The target is a nuclear transport factor 2 family protein from Bacteroidota.

Target sequence: MKKMAVVAFMLCCLCSFAQKDVKGDLKTVSNIMSAQSLAWNNGDLRGFMSFYWNSDSLKFIGSKGITYGWQKTLDNYIKGYPDKAAMGILKFTILSSEQLSKTSIYIIGKWELDKEKPVGGHFTLLWKKIDNKWVIIADHTS

Starting nanobody, numbered sequentially along the chain: DVQLVESGGGLVQPGGSLRLSCAASESIFSDNTMAWYRQGPGEQRELVAVIFSSGSTYYADSVKGRFTISRDNAKNMVYLLMSNLRPEDTAVYYCNRIDYTPWGQGTQVTVSS

Predicted structure:
Amino acid sequence: MKKMAVVAFMLCCLCSFAQKDVKGDLKTVSNIMSAQSLAWNNGDLRGFMSFYWNSDSLKFIGSKGITYGWQKTLDNYIKGYPDKAAMGILKFTILSSEQLSKTSIYIIGKWELDKEKPVGGHFTLLWKKIDNKWVIIADHTS
Amino acid sequence: DVQLVESGGGLVQPGGSLRLSCAASESIFSDNTMAWYRQGPGEQRELVAVIFSSGSTYYADSVKGRFTISRDNAKNMVYLLMSNLRPEDTAVYYCNRIDYTPWGQGTQVTVSS
């Protein structure tokens, strides 16, 4: 009874701890994505971009190919969405979230822009924890 | 990188007000989006309010119109003014950079008659 009770307690603690860590990081990334959509919906493209890896190595893949770097990606957003009418109202739907490691999370989702001609598509995001900060290092948006 | 220190919590009656303070290191605070979170007994930590480095603010629906987040960039401080407090606002409140994993100790807010 004592030995079985100790084993059961340790297994329960390990399960609770592991589950808590994964849900905590996935929740953090979900909160960031909510903040990103709020920034977009207030016309704040720089705020939206603040959660992307601020590096020349950032990868953004869209319909016209791959863009390397945080600044070039921001410049493309500014060019493609010059005002609030062009930006519309953004809604994210997370379709899948998976923690690949302590420092990497893979998100599959759907985006919609509510505007005069509604548009939408899908995306994948690779998140990395760099210097204790979760940032998007690769974004493939259709 | 060092610390987040929350303060200003306490016991307050329903309908009351409190102002929470958060001191953050410059590396956590400078040009970053800051947020307040809360965690009630047996609950998950939830986002309450967000303030961008630009000063733009956003709130969870449950606190909209009652809570105000603000920042003092010169002092690396974030504040949460809570008005018209309700028993369901009882929680440990944490501040953090929205994309940062280490947490401070938090500050307890208890709303009870």

All structures and binding outcomes here are computed predictions, not experimental measurements.

What does F52E + Y58A, in the binder's CDR2, do to the starting design?

Prediction: The pair is predicted to diminish binding. Originally, F52 rests against target A35, A39 and G47, and Y58 against target L38 and N42. The mutant cannot be placed reliably. A charge beside a nonpolar patch may be costly, but so may the loss of either ring. The starting nanobody remains the working design.

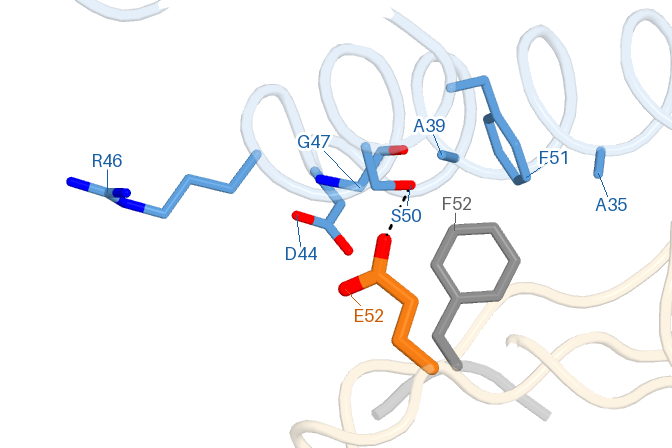
F52E near target A35, A39 and G47, with the old side chain gray, the new one orange and target residues blue. Throughout, dashed lines are the polar contacts of just the one model drawn; only those that persist from model to model count as bonds in the text.

How does S54D + D99Q, spanning CDR2 and CDR3, affect binding?

Prediction: Binding is predicted to diminish, and neither mutation is kept. S54 only grazes target D44, while D99 lies against target I32 and K133 and forms a backbone-to-backbone hydrogen bond with target W134. No dependable pose emerges afterward, though repulsion between binder D54 and target D44 is a plausible contributor.

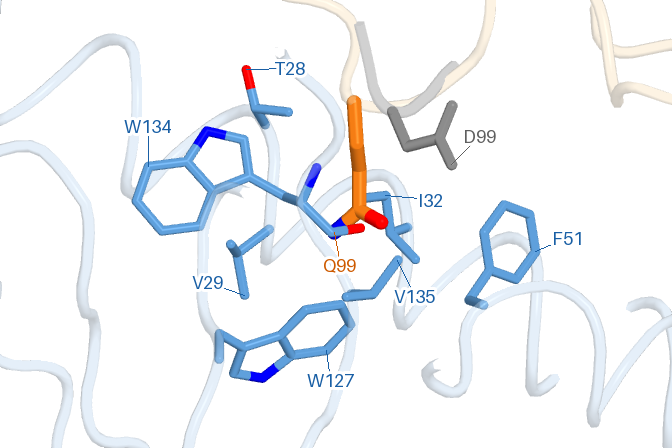
D99Q laid onto the earlier design's pose, near target I32, F51 and W134.

What follows from F52L + Y58S + T101S?

Prediction: This design is predicted to boost binding greatly and becomes the working design. L52 keeps the contact with target A39 and trades A35 and G47 for L38, which the small S58 only brushes. In CDR3, S101 retains hydrogen bonds to target K129 and N132 and gains further bonding to the N132 backbone. Elsewhere, binder S56 gains a hydrogen bond to target N42, binder I98 reaches target N31, and binder T33 leaves target F51. Smaller CDR2 residues may fit the target helix better, but no mutation can take sole credit.

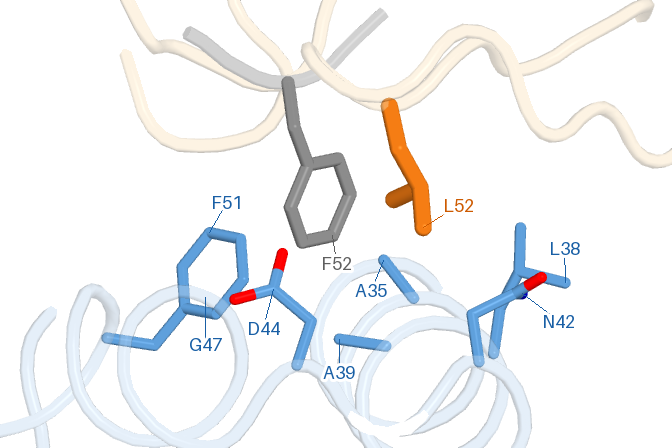
F52L beside target A35, L38, A39 and G47.

How does the working design respond to S58F + D99K + S101T?

Prediction: The combination is predicted to diminish binding sharply and is dropped. Beforehand, these binder positions reach target L38, I32, F51 and K129 and pair with the backbone at N132 and W134. Afterward, the binder's placement is uncertain. Bulk at 58 or a positive charge near the target's lysines could be responsible.

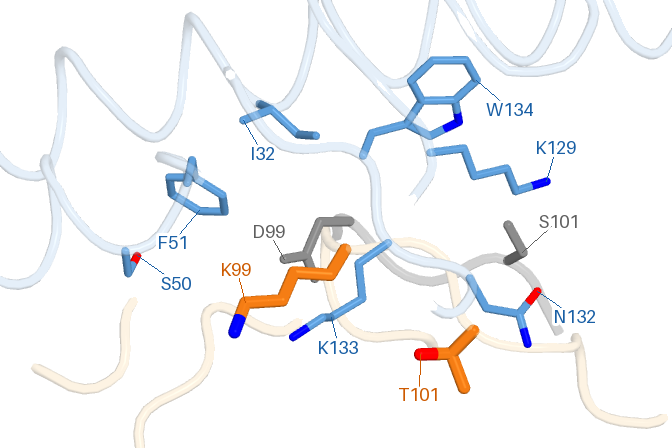
D99K + S101T laid onto the earlier design's pose, near target I32, K129, N132 and K133.

What is the effect of S58H alone?

Prediction: S58H is predicted to diminish binding greatly, so serine stays. Histidine makes fuller contact with target L38, but binder D99 loses target I32 and its backbone bond to W134, and binder Y100 loses target N132. A larger residue in CDR2 seems to unsettle CDR3.

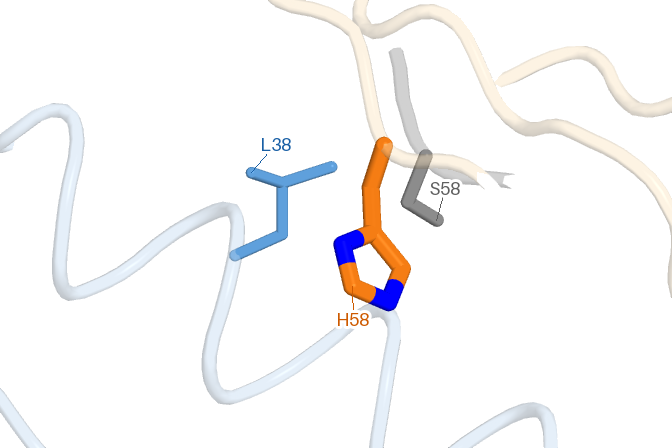
S58H beside target L38.

What happens with I28T + S101T?

Prediction: Together they are predicted to boost binding, and both join the working design. Binder position 28, in CDR1, has no consistent target contact before or after. T101 preserves the bonds to the target N132 backbone and rests against target K129, to which serine was hydrogen-bonded. Binder T33 also regains target F51. Threonine's methyl group may improve the fit at 101, although an indirect effect of I28T cannot be excluded.

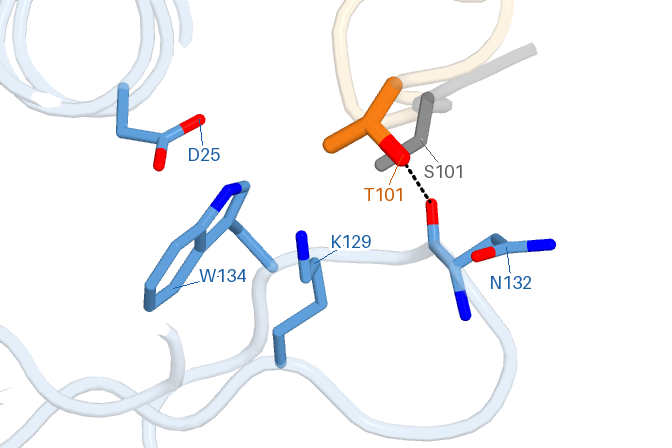
S101T among target D25, K129, N132 and W134.

How does S56N + I98L + D99V fare?

Prediction: Binding is predicted to diminish steeply, leaving the working design unchanged. S56 hydrogen-bonds to target N42, I98 nestles among target N31, I32 and F51, and D99 meets target I32, F51, K133 and the W134 backbone. The mutant has no trustworthy pose, so contacts cannot show which change matters.

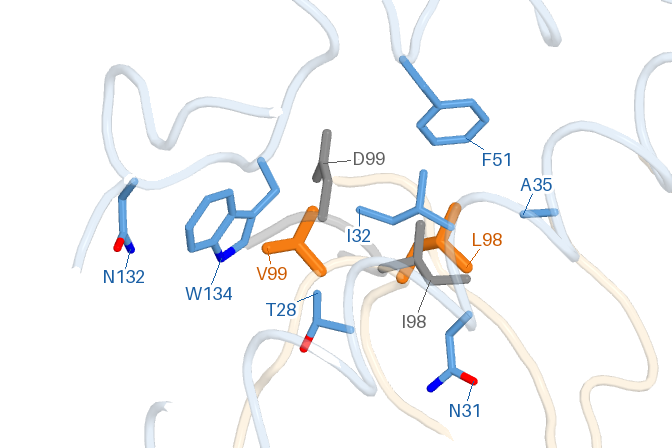
I98L + D99V near target N31, I32, F51 and W134.

What does Y100Q, in CDR3, do?

Prediction: This mutation is predicted to diminish binding greatly, and tyrosine is retained. Y100 lies against target N132, which glutamine hardly reaches. Binder D99 and T101 lose their backbone pairing with target W134 and N132, respectively, and T101 also leaves target K129. The ring probably braces the loop so that its neighbors can pair.

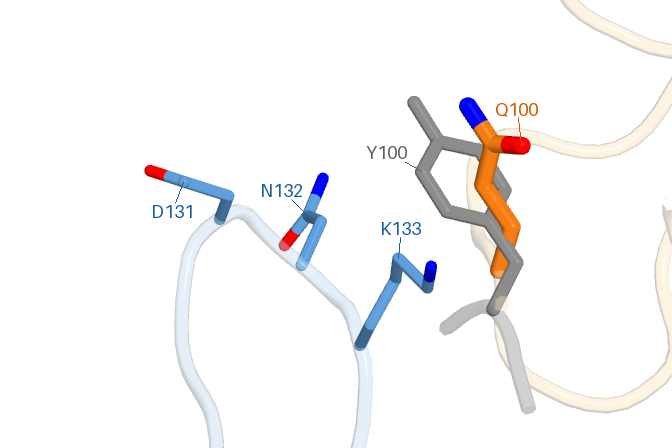
Y100Q beside target D131, N132 and K133.

What does S56Y, in CDR2, do?

Prediction: S56Y is predicted to boost binding and is carried forward. Serine's hydrogen bond to target N42 disappears, but tyrosine still lies against that residue. Its broad ring may cover the surface well enough to outweigh a bond that water could also supply.

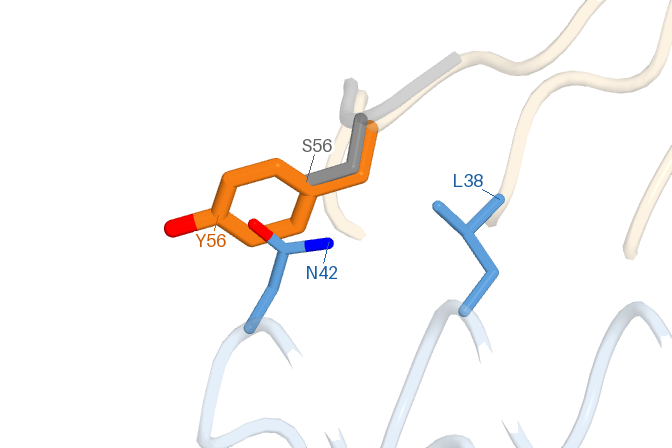
S56Y beside target L38 and N42.

How does D99V behave by itself?

Prediction: Valine is predicted to diminish binding sharply and is not adopted. It keeps aspartate's contacts with target I32 and K133 and the backbone bond to W134, and adds target F51, but the binder shifts. These contacts alone do not explain the loss. Aspartate's negative charge may help position the loop near target K133.

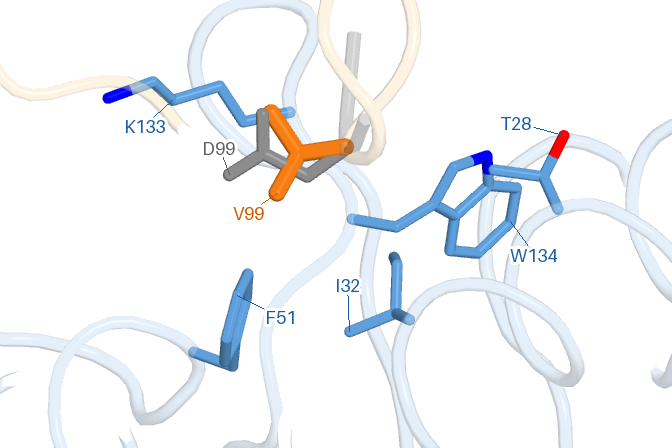
D99V among target I32, F51, K133 and W134.

What comes of L52M + T101H?

Prediction: The pair is predicted to diminish binding greatly, so the working design stands. M52 keeps target L38 and A39 and adds G47. H101 retains backbone pairing with target N132 and gains a hydrogen bond to target D25, but loses target K129 and the additional bond to the N132 backbone. The binder moves, perhaps to accommodate one or both longer side chains.

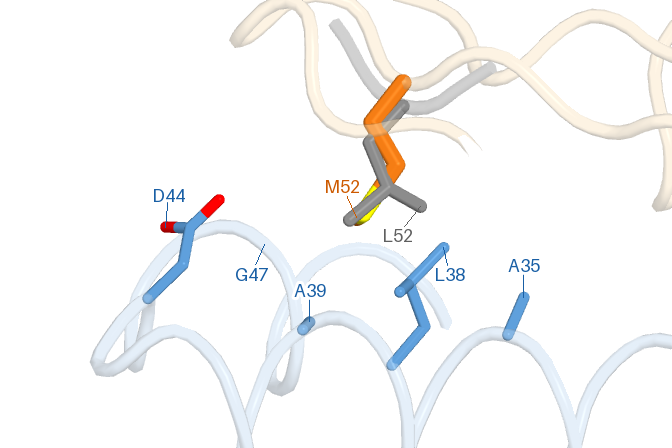
L52M near target L38, A39 and G47.

How does T101K + P102R change binding?

Prediction: Binding is predicted to diminish severely, and both mutations are discarded. K101 forms a salt bridge with target D25 but gives up threonine's contact with target K129 and its bonds to N132. R102 only skims target N132, where proline sits snugly. The salt bridge apparently cannot make up for the lost backbone pairing and proline's rigidity.

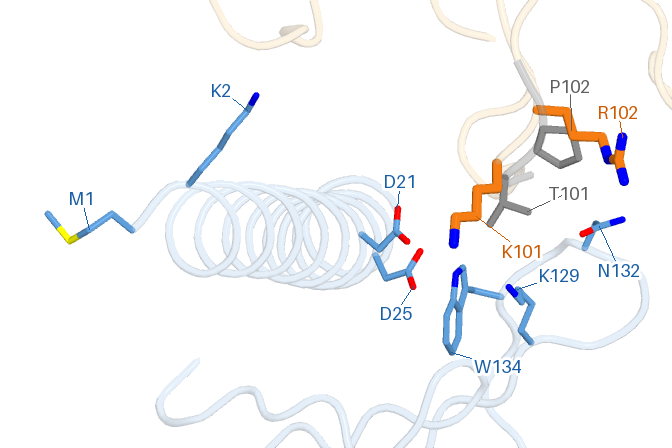
T101K + P102R near target D25, K129 and N132.

What is the result of D99L?

Prediction: Leucine is predicted to diminish binding greatly, so aspartate stays. The arrangement against target I32, K133 and W134 gives way to an uncertain pose. Together with D99V, this suggests that a hydrophobic side chain suits the position poorly, despite the nonpolar target residues nearby.

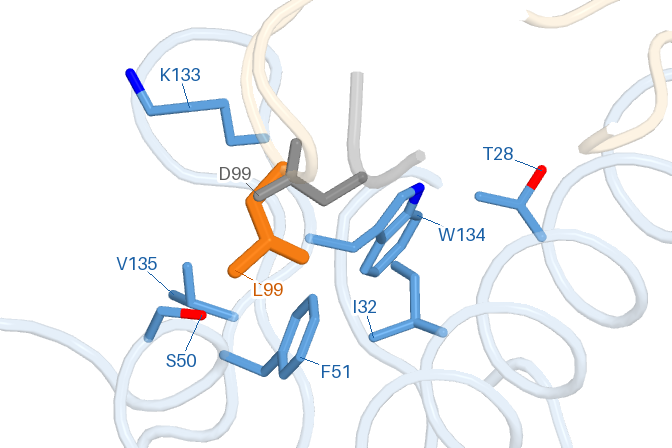
D99L near target I32, F51, K133 and W134.

What does T33I + S54V + T101S, with a mutation in each CDR, do?

Prediction: This design is predicted to diminish binding sharply and is set aside. I33 touches target F51 as threonine does. V54 cannot form serine's hydrogen bond to target D44, and S101 keeps only its backbone pairing with target N132. Since S101 also appears in an earlier favorable design, the lost bond to D44 is a reasonable suspect, though it is not tested alone.

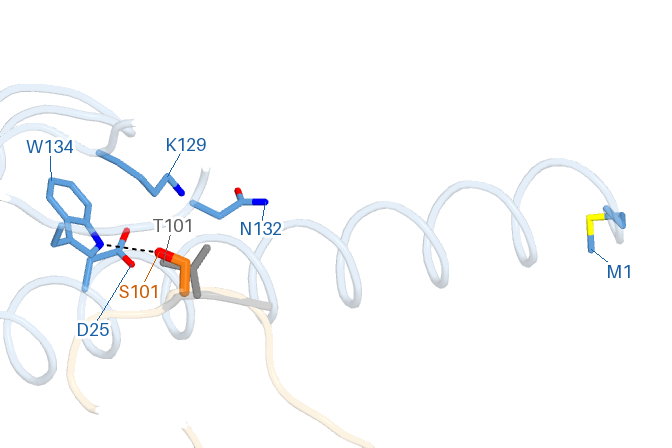
T101S near target K129, N132 and W134.

How does the working design take I98L + D99N + Y100N?

Prediction: These mutations are predicted to diminish binding and are not kept. L98 preserves contact with target N31, I32 and F51. N99 leaves target I32 but still meets K133 and bonds to the W134 backbone, while N100 only brushes target T28, N132 and K133. The binder shifts, its N32 gaining a hydrogen bond to target K133 and its T101 losing target K129 and the N132 bonds. The resemblance to Y100Q suggests that removing the ring contributes.

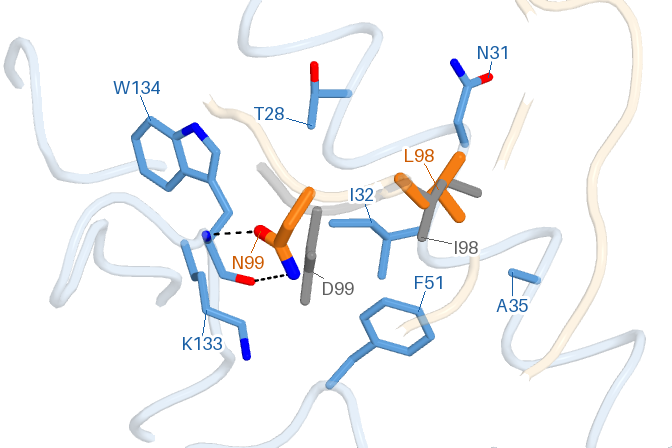
I98L + D99N near target N31, I32, F51, K133 and W134.

The best design overall carries I28T + F52L + S56Y + Y58S, with position 101 back at its original threonine. These mutations are predicted to boost binding greatly over the start, and the interface is modelled with confidence.

Final sequence: DVQLVESGGGLVQPGGSLRLSCAASESTFSDNTMAWYRQGPGEQRELVAVILSSGYTSYADSVKGRFTISRDNAKNMVYLLMSNLRPEDTAVYYCNRIDYTPWGQGTQVTVSS

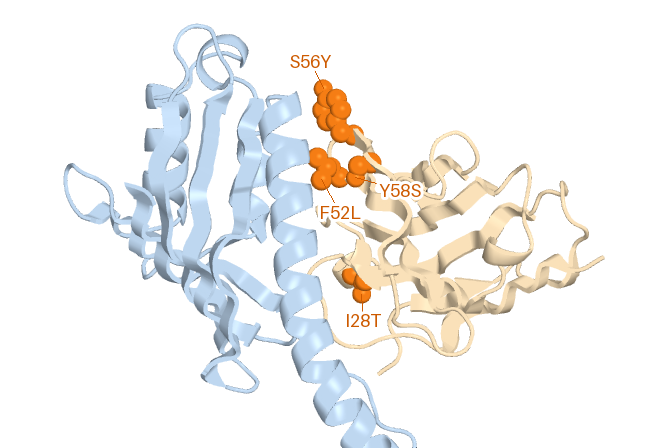
The final complex, with the target pale blue, the binder pale orange and side chains that differ from the start as orange spheres.

The predictions favor a binder whose CDR3 backbone pairs with target W134 and N132 through positions 99 and 101. Supporting that pairing, they favor aspartate at 99 near target K133, tyrosine at 100 against target N132, and a compact threonine at 101 beside target K129. Binder I98 supplies a nonpolar side chain for target I32 and F51, and binder P102 rests on target N132, although neither is varied alone.

In CDR2, the favored combination is leucine at 52 against target L38 and A39, a small hydrogen-bond donor at 54 for target D44, tyrosine at 56 over target N42, and a small serine at 58. Only the preferences at 56 and 58 rest on single mutations.

The predictions argue against hydrophobic replacements at binder position 99, removing the ring at 100 and adding bulk at 58. More tentatively, they disfavor acidic residues at 52 or 54 and large ones at 101. Above all, they discourage gaining a local contact at the price of shifting the binder or breaking its backbone pairing with the target.